# Nanobody loops against a phosphopantetheine-binding protein: questions and answers

The target is a phosphopantetheine-binding protein from the Terrabacteria group.

Target sequence: MNIPANTDAVRAYERLLVGLARAAGRQEQDRVLIETPLRDLGFESVSLVALYGAVERALGMEWSETVPQEALRSIAAMAVYLAETEGMPS

Starting nanobody, numbered sequentially from its first residue: QVQLVESGGGLVQAGGSLRLSCTASGRTSGKYLTAWFRQAPGKERDRVSAINYAGLLTWYHDSVKGRFTISRDNAKNTVYLQMNSLKPEDTAVYYCAAREGYNIFSDAPYDYWGQGTQVTVSS

The two are predicted to dock like this:
Amino acid sequence: MNIPANTDAVRAYERLLVGLARAAGRQEQDRVLIETPLRDLGFESVSLVALYGAVERALGMEWSETVPQEALRSIAAMAVYLAETEGMPS
Amino acid sequence: QVQLVESGGGLVQAGGSLRLSCTASGRTSGKYLTAWFRQAPGKERDRVSAINYAGLLTWYHDSVKGRFTISRDNAKNTVYLQMNSLKPEDTAVYYCAAREGYNIFSDAPYDYWGQGTQVTVSS
Repeated sequence: MNIPANTDAVRAYERLLVGLARAAGRQEQDRVLIETPLRDLGFESVSLVALYGAVERALGMEWSETVPQEALRSIAAMAVYLAETEGMPS
Repeated sequence: QVQLVESGGGLVQAGGSLRLSCTASGRTSGKYLTAWFRQAPGKERDRVSAINYAGLLTWYHDSVKGRFTISRDNAKNTVYLQMNSLKPEDTAVYYCAAREGYNIFSDAPYDYWGQGTQVTVSS
């Protein structure tokens, strides 16, 4: 019951986000480094907006106005935020 | 308000297959994630599988991985659970449940529930 099941959720969101980042990014990298800040992967204002929108469409959600900037910094941070916002599966 | 109706349950021999359907009616314009739960007599209700609104994320309980597949057809407001290689321990009333939100991995409560459909797997 007190299992760190959010690890499976985080990994699922990471996989989704890697796919979306490749589709939205200009770099077309074969390996998307999930902990590297998105701006260091070549994302700029236009490509960042495209990525955030793709996430909203893929999940049927809208980013909260109060989302911390740190949660949007990297794929890994976004995955943790998404996995934790509505709790975790039991 | 949204009403959910399950169908496709029945009696099947071990090793057999069934496909359950969960059809939504009423105010179906929301973006719902959907889960299947099951409850055997004398046991707690357990979540079996879940799928997000877009159908891009799925989750399965370990006891059904590789045997059950969840899918959806939003044009028909229907979520399916394909159950293969059924075992007697899969015998239960199966319920579909829905809520708005994106996170199928969350333990947030579900808002809408069907009345359930019986699945019985004989040995």

Every structure here is a computed model, and every verdict on binding comes from a predicted interface score, not from a measurement.

## The CDR3 loop

Q: The parent sequence, meaning the best design so far, is at first the starting nanobody. What happens to it with G101R + N103I in CDR3?

A: Predicted binding is far weaker, so the parent sequence stays as it is. In the parent, binder Asn103 hydrogen-bonds through its side chain to target Tyr13 and to the backbone of target Leu82 and Ala83, while binder Gly101 only grazes target Glu86. The model finds no settled placement for the new loop. Isoleucine's side chain cannot hydrogen-bond, which may contribute, but the two swaps are not separated.

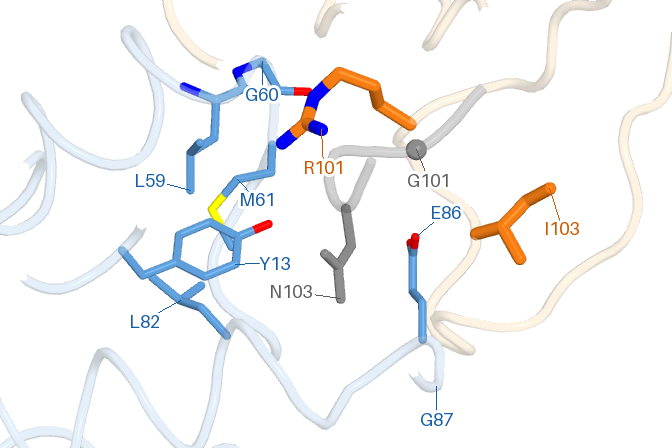
Close-up of G101R and N103I, laid onto the earlier design's pose, with the old side chains gray, the new ones orange and target residues Tyr13, Leu59, Gly60, Met61, Leu82, Glu86 and Gly87 blue. Each close-up shows one of several predicted models, with close polar atoms joined by dashes; a bond that most other predictions lack is treated as absent in the text.

Q: How does the parent sequence respond to R99F + F105G, also in CDR3?

A: This design is far less likely to bind, by the model, and is not carried forward. Binder Arg99 forms a salt bridge with target Glu86, and binder Phe105 rests against target Ala9, Ala12 and Tyr13. Phenylalanine has no charge to offer Glu86, and glycine has no side chain to cover the helix residues. Either loss could matter; the pair cannot say which, and the variant has no reliable modelled pose.

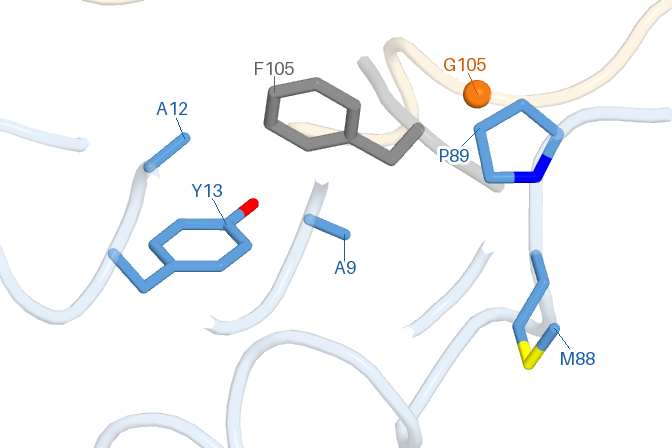
Close-up of F105G, laid onto the earlier design's pose, with target residues Ala9, Ala12, Tyr13, Met88 and Pro89.

Q: What does the single swap I104P do?

A: It is inferior by the score, plainly though not drastically, and the parent sequence is kept. Binder Ile104 makes only slight contact with target Tyr13, and Pro104 does the same. The contacts therefore don't explain the drop.

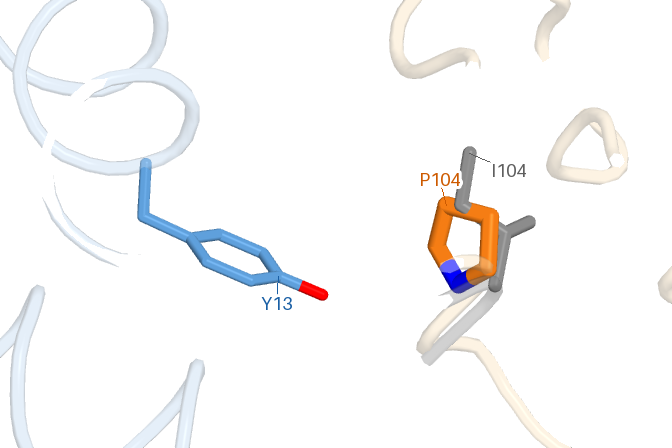
Close-up of I104P, with target residue Tyr13.

Q: R99K + F105L is a milder pair, keeping a positive charge at 99 and a greasy side chain at 105. Is that enough?

A: The model says no: predicted binding is far weaker, and the parent sequence stands. Binder Arg99 loses its modelled salt bridge with target Glu86, and binder Phe105 its contacts with target Ala9, Ala12 and Tyr13, because the new interface has no dependable pose. Leucine lacks phenylalanine's aromatic ring, which may count beside Tyr13, but lysine's share in the result is unknown.

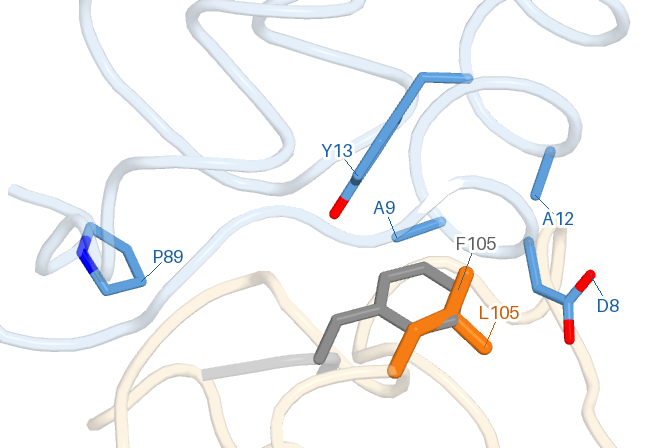
Close-up of F105L, with target residues Asp8, Ala9, Ala12, Tyr13 and Pro89.

Q: Serine is small and polar. What follows from S106L, made alone?

A: The design is far inferior by the score, so it is set aside. In the parent sequence, binder Ser106 sits against target Glu86; with Leu106 the model no longer places the interface with confidence. Since this is a lone swap, the loss belongs to position 106. A likely reason is that leucine is bulkier than the space beside Glu86 allows.

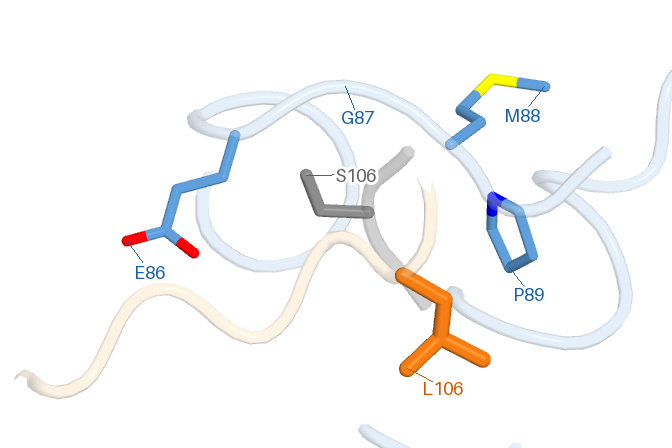
Close-up of S106L, laid onto the earlier design's pose, with target residues Glu86, Gly87, Met88 and Pro89.

Q: And Y102L, which trades an aromatic side chain for a smaller aliphatic one?

A: Predicted binding is far weaker, and the parent sequence remains. Binder Tyr102 lies among target Tyr13, Leu59, Met61, Leu82, Thr85 and Glu86, and its side chain also hydrogen-bonds to the backbone of Leu82. None of this survives in a trustworthy pose. Leucine is still hydrophobic, so the missing piece is probably the broad aromatic ring, the hydroxyl or both.

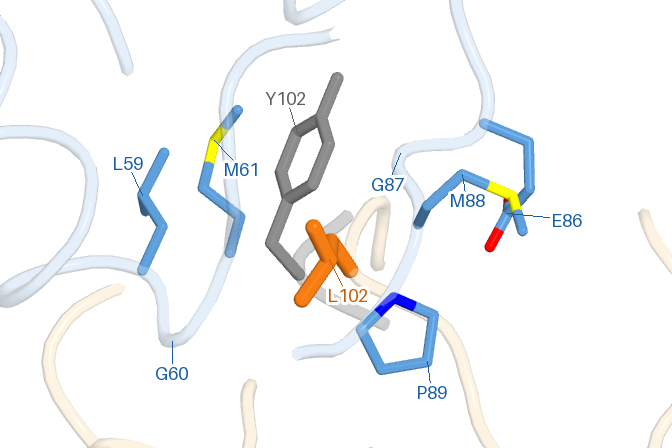
Close-up of Y102L, with target residues Leu59, Gly60, Met61, Glu86, Gly87, Met88 and Pro89.

## The CDR2 tip

Q: What does L57M change in CDR2?

A: Very little: predicted binding is about the same, and the swap is not carried forward. Binder Leu57 touches target Tyr13, Leu16 and Leu59; Met57 keeps Tyr13 and Leu59 but exchanges Leu16 for Ala12. Both side chains are hydrophobic and similar in size, which fits the even result.

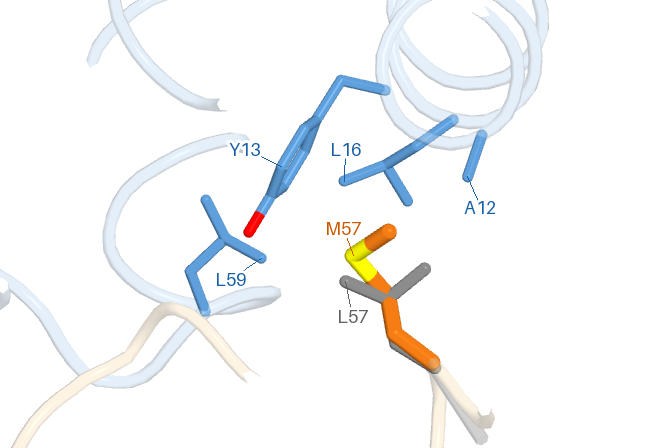
Close-up of L57M, with target residues Ala12, Tyr13, Leu16 and Leu59.

## CDR3, from its far end to its center

Q: D107N + A108V removes a negative charge and enlarges a small side chain. How does the design fare?

A: Predicted binding is stronger, and this design becomes the new parent sequence. Binder Ala108 only skims target Glu86, whereas Val108 nestles against both Glu86 and Gly87. Binder residue 107 touches Gly87 lightly before and after. The added contact suggests that valine's larger nonpolar surface helps, but the swaps came together, so Asn107 may share the credit.

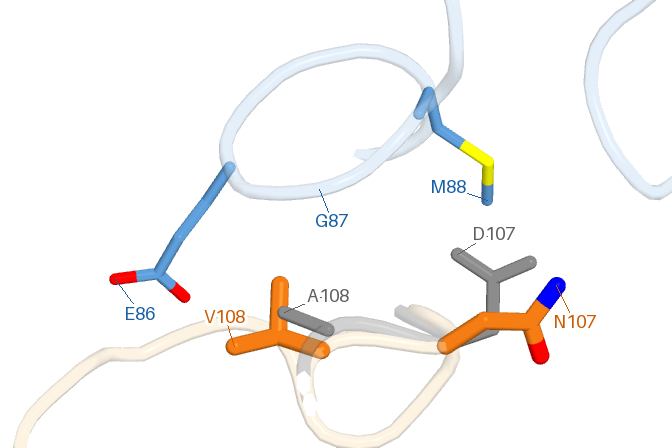
Close-up of D107N and A108V, with target residues Glu86, Gly87 and Met88.

Q: In this new parent sequence, what does R99A do by itself?

A: It is far less likely to bind, by the model, and the parent sequence is unchanged. Binder Arg99 pairs with target Glu86 in a salt bridge, and the alanine variant has no confident placement. Here nothing else changes, so the loss can be laid to position 99. Alanine carries no charge, and losing the attraction to Glu86 is the probable reason.

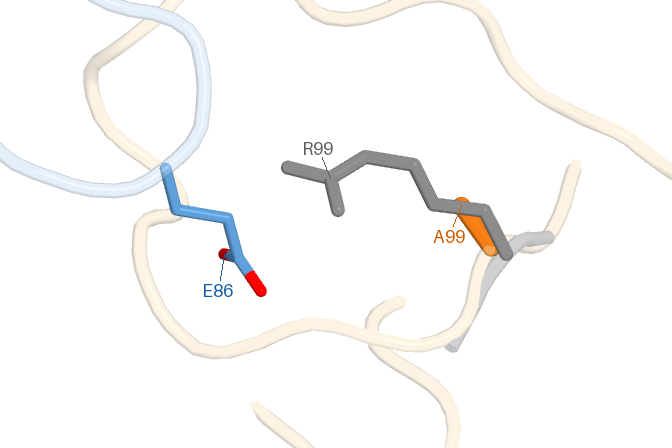
Close-up of R99A, laid onto the earlier design's pose, with target residue Glu86.

Q: Y102W keeps an aromatic side chain but makes it larger and removes the hydroxyl. Is that a good trade?

A: By the score it is superior, and Trp102 enters the parent sequence. The binder's Trp102 still covers target Tyr13, Leu59, Met61, Leu82 and Thr85, and it adds Gly87, including a backbone-to-backbone hydrogen bond. The costs are the Tyr102 side chain's hydrogen bonds to the backbone of Leu82 and Thr85, and the salt bridge from binder Arg99 to target Glu86. Tryptophan's larger aromatic surface probably outweighs them.

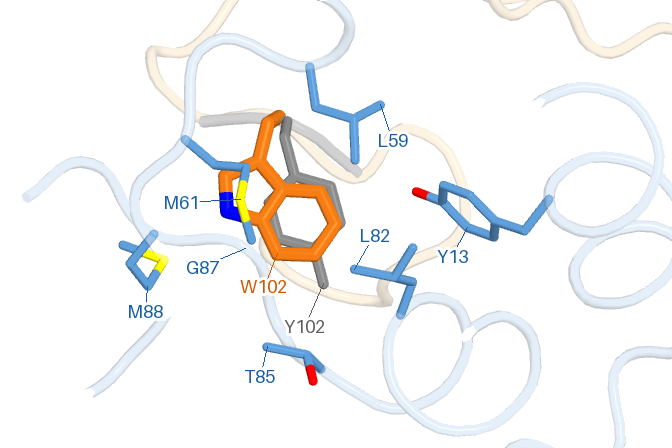
Close-up of Y102W, with target residues Tyr13, Leu59, Met61, Leu82, Thr85, Gly87 and Met88.

## All three loops at once

Q: What becomes of L33V + A54N + I104P, one swap in each CDR?

A: Predicted binding is stronger, and all three swaps join the parent sequence. The clearest new contact is in CDR2, where the side chain of binder Asn54 hydrogen-bonds to the backbone of target Ala58, something alanine cannot do. Nearby, binder Tyr53 gains contacts with target Arg57, Leu59 and Gly60, while binder Asn52 gives up its hydrogen bond to Ala58. Binder residue 33 has no steady target contact either way, and residue 104 still only brushes Tyr13. I104P scored worse alone in the starting nanobody, so its part here is unclear.

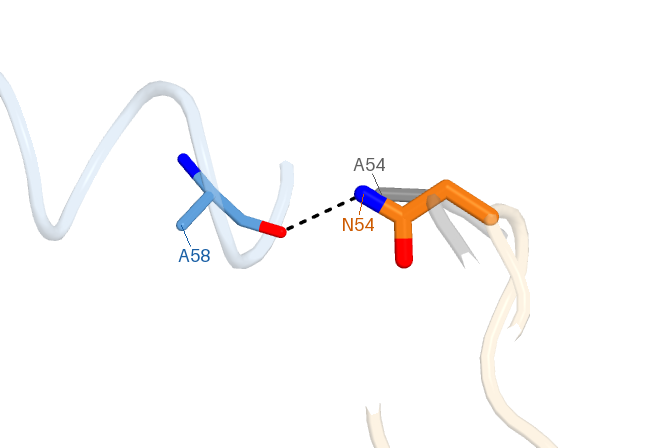
Close-up of A54N, with target residue Ala58.

## CDR2 and CDR3 together

Q: Now take L57M + R99T in the updated parent sequence. What is the outcome?

A: The design is far inferior by the score and is dropped. Binder Leu57 had been resting on target Tyr13 and Leu59, and binder Arg99 now has only light contact with target Glu86, Gly87 and Met88. The variant has no settled pose. L57M alone was neutral in an earlier parent sequence, which casts suspicion on the loss of arginine's charge, though this pair doesn't prove it.

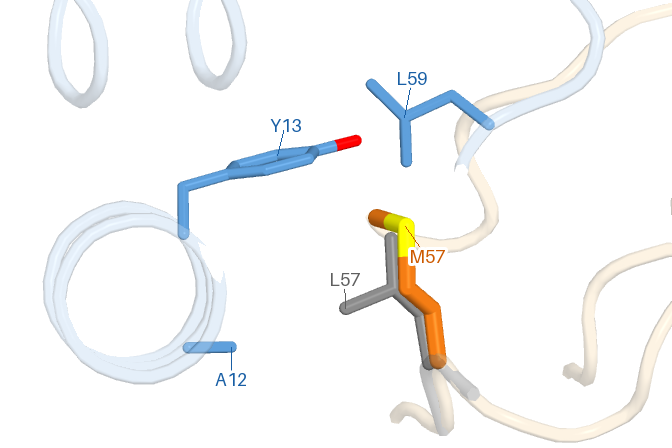
Close-up of L57M, laid onto the earlier design's pose, with target residues Ala12, Tyr13 and Leu59.

Q: Are R99A + G101A + S106T, all small side chains, tolerated in CDR3?

A: Predicted binding is far weaker, so the parent sequence holds. Binder Ser106 had contacted target Glu86 and hydrogen-bonded to its backbone, while Arg99 and Gly101 touched the target's C-terminal end lightly. No reliable pose remains. R99A was just as damaging alone in an earlier parent sequence, so it may be enough to account for this; the other two swaps stay unjudged.

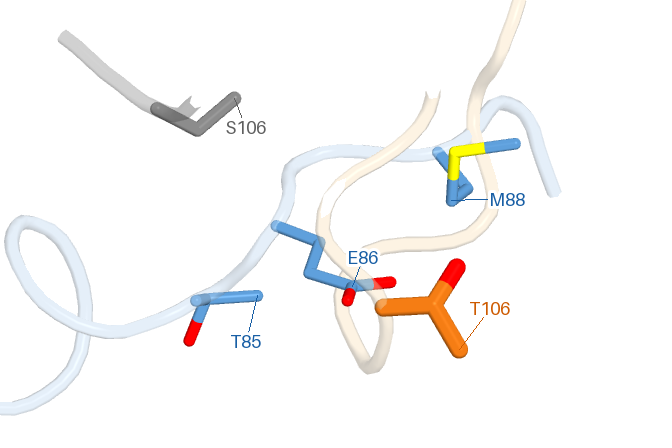
Close-up of S106T, laid onto the earlier design's pose, with target residues Thr85, Glu86 and Met88.

Q: What if position 99 keeps its positive charge, in R99K + G101S?

A: The model still rates the design far less likely to bind, and it is not adopted. Binder Arg99 and Gly101 had light contacts around target Glu86, Gly87, Met88 and Pro89; Lys99 and Ser101 hold no steady contact with the target. Such faint starting contacts don't explain so large a fall, and the swaps are not separated.

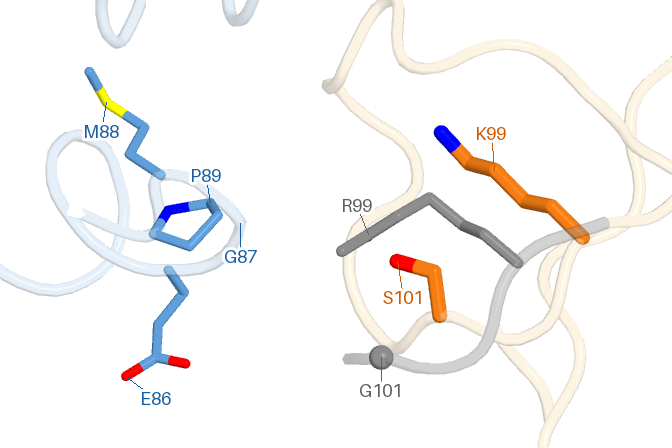
Close-up of R99K and G101S, with target residues Glu86, Gly87, Met88 and Pro89.

Q: How does G101D + S106P score?

A: Far worse than the parent sequence, which is retained. The modelled interface has no confident arrangement, so binder Ser106 loses its hydrogen bond to the backbone of target Glu86. Asp101 also brings a negative charge to a region that contains Glu86, and repulsion is a plausible contributor. Which swap matters more cannot be told.

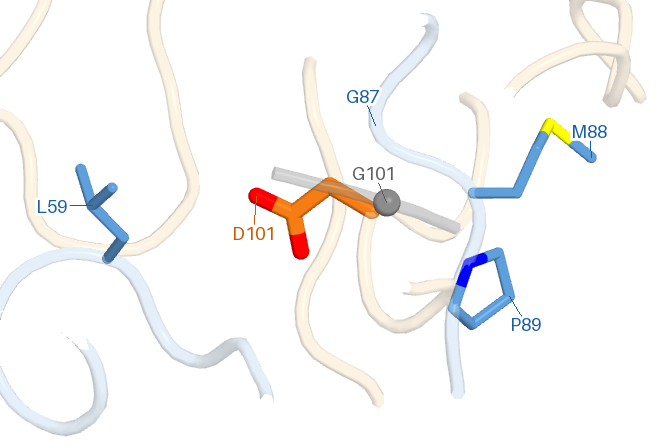
Close-up of G101D, laid onto the earlier design's pose, with target residues Leu59, Gly87, Met88 and Pro89.

Q: L57F + F105Y + V108K enlarges two side chains and puts a charge at a third position. Does the added reach help?

A: No: predicted binding is far weaker, and the parent sequence stays. Yet binder Phe57 gains target Ala12 and Leu16, and binder Tyr105 gains target Asp8. Against that, Lys108 keeps Glu86 but loses Met88, and contacts by binder Leu56, Glu100 and Trp102 also disappear. Replacing nonpolar valine with charged lysine may hurt beside Met88, but the contacts don't settle which swap is to blame.

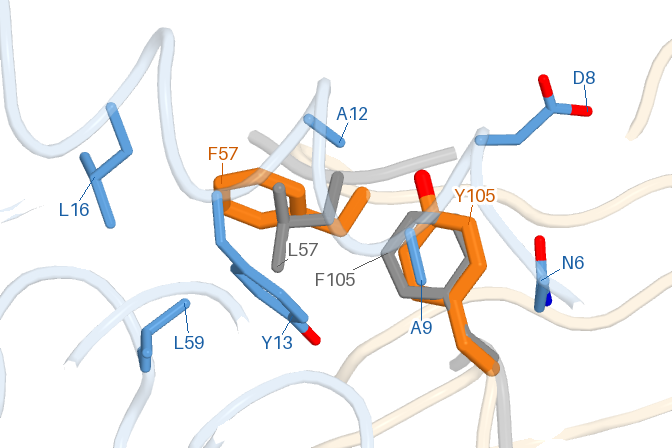
Close-up of L57F and F105Y, with target residues Asn6, Asp8, Ala9, Ala12, Tyr13, Leu16 and Leu59.

Q: And Y53Q + G101Y + N103K?

A: This design is far inferior by the score and goes no further. In the parent sequence, binder Tyr53 lies on target Leu59 and Gly60 and hydrogen-bonds to the backbone of Arg57, while binder Asn103 hydrogen-bonds to target Tyr13 and to the backbone of Leu82 and Thr85. The variant has no dependable pose. Glutamine lacks tyrosine's aromatic ring, one possible reason among three untangled swaps.

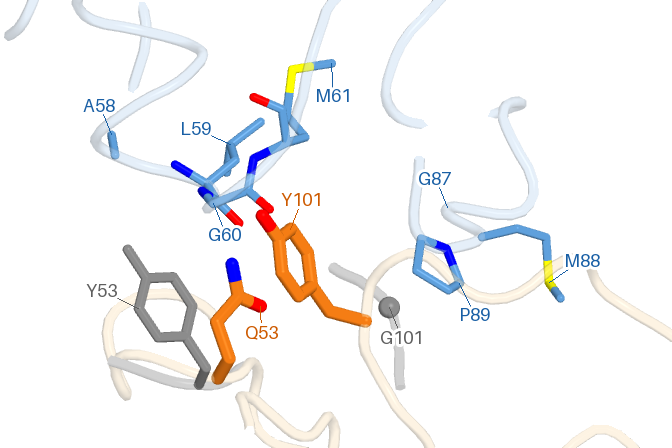
Close-up of Y53Q and G101Y, laid onto the earlier design's pose, with target residues Ala58, Leu59, Gly60, Met61, Gly87, Met88 and Pro89.

## The aromatic position in CDR2

Q: What does Y53W do alone?

A: Predicted binding is about the same, and Tyr53 is kept. Binder Trp53 still covers target Leu59 and Gly60, and its side-chain hydrogen bond moves from the backbone of Arg57 to that of Leu59. Both side chains are aromatic and can hydrogen-bond, in keeping with the level result.

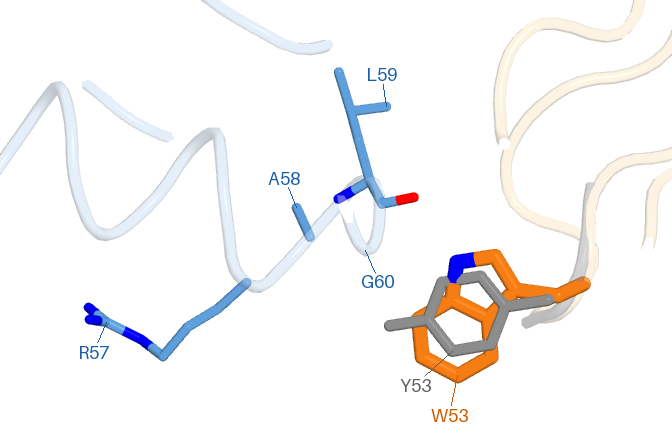
Close-up of Y53W, with target residues Arg57, Ala58, Leu59 and Gly60.

## The whole interface

The best design overall is the parent sequence that carries L33V, A54N, Y102W, I104P, D107N and A108V. Its predicted binding is far stronger than that of the starting nanobody.

Final sequence: QVQLVESGGGLVQAGGSLRLSCTASGRTSGKYVTAWFRQAPGKERDRVSAINYNGLLTWYHDSVKGRFTISRDNAKNTVYLQMNSLKPEDTAVYYCAAREGWNPFSNVPYDYWGQGTQVTVSS

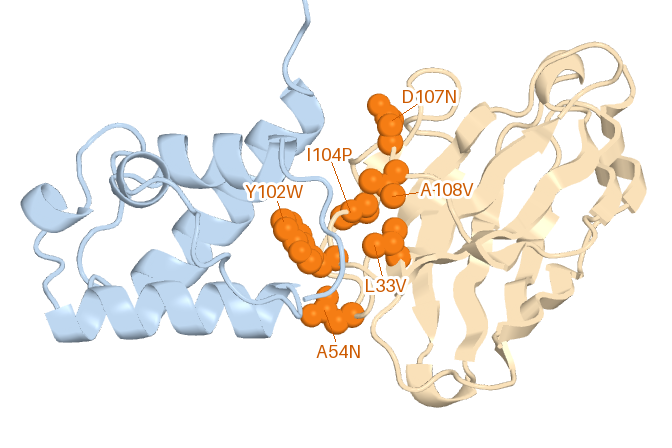
The whole final complex, with the target pale blue, the binder pale orange and the side chains that differ from the start shown as orange spheres.

## What this target wants from a binder

The predictions favor a large aromatic side chain at binder position 102, set among target Tyr13, Leu59, Met61, Leu82, Thr85 and Gly87. Tryptophan outscores tyrosine there, and leucine fails badly; both were tested alone.

They also favor arginine at 99 and serine at 106, near target Glu86. Alanine at 99 and leucine at 106 are each far worse alone. The other replacements, including lysine at 99, fail only in combinations, so their own effects are uncertain. Arg99 keeps no salt bridge in the final model, so charge pairing may not be its whole role.

Asn103, Phe105 and Gly101 are best left alone on this evidence: every design that changes them scores far worse, though always with other swaps present. Asn103 supplies hydrogen bonds, and Phe105 covers target Ala9, Ala12 and Tyr13. Valine at 108 looks useful against Glu86 and Met88, but it arrived with Asn107, and lysine there was tried only in a failing combination.

In CDR2, the predictions favor a hydrophobic side chain at 57, where leucine and methionine score alike, and an aromatic one at 53, where tyrosine and tryptophan do. Asn54 offers a hydrogen bond to the backbone of target Ala58, though its benefit is not separated from that of Val33 and Pro104.

What to avoid, then, is trading away the aromatic at 102, the arginine at 99 or the small serine at 106. Elsewhere, the advice is more tentative, and single swaps would teach more than further combinations.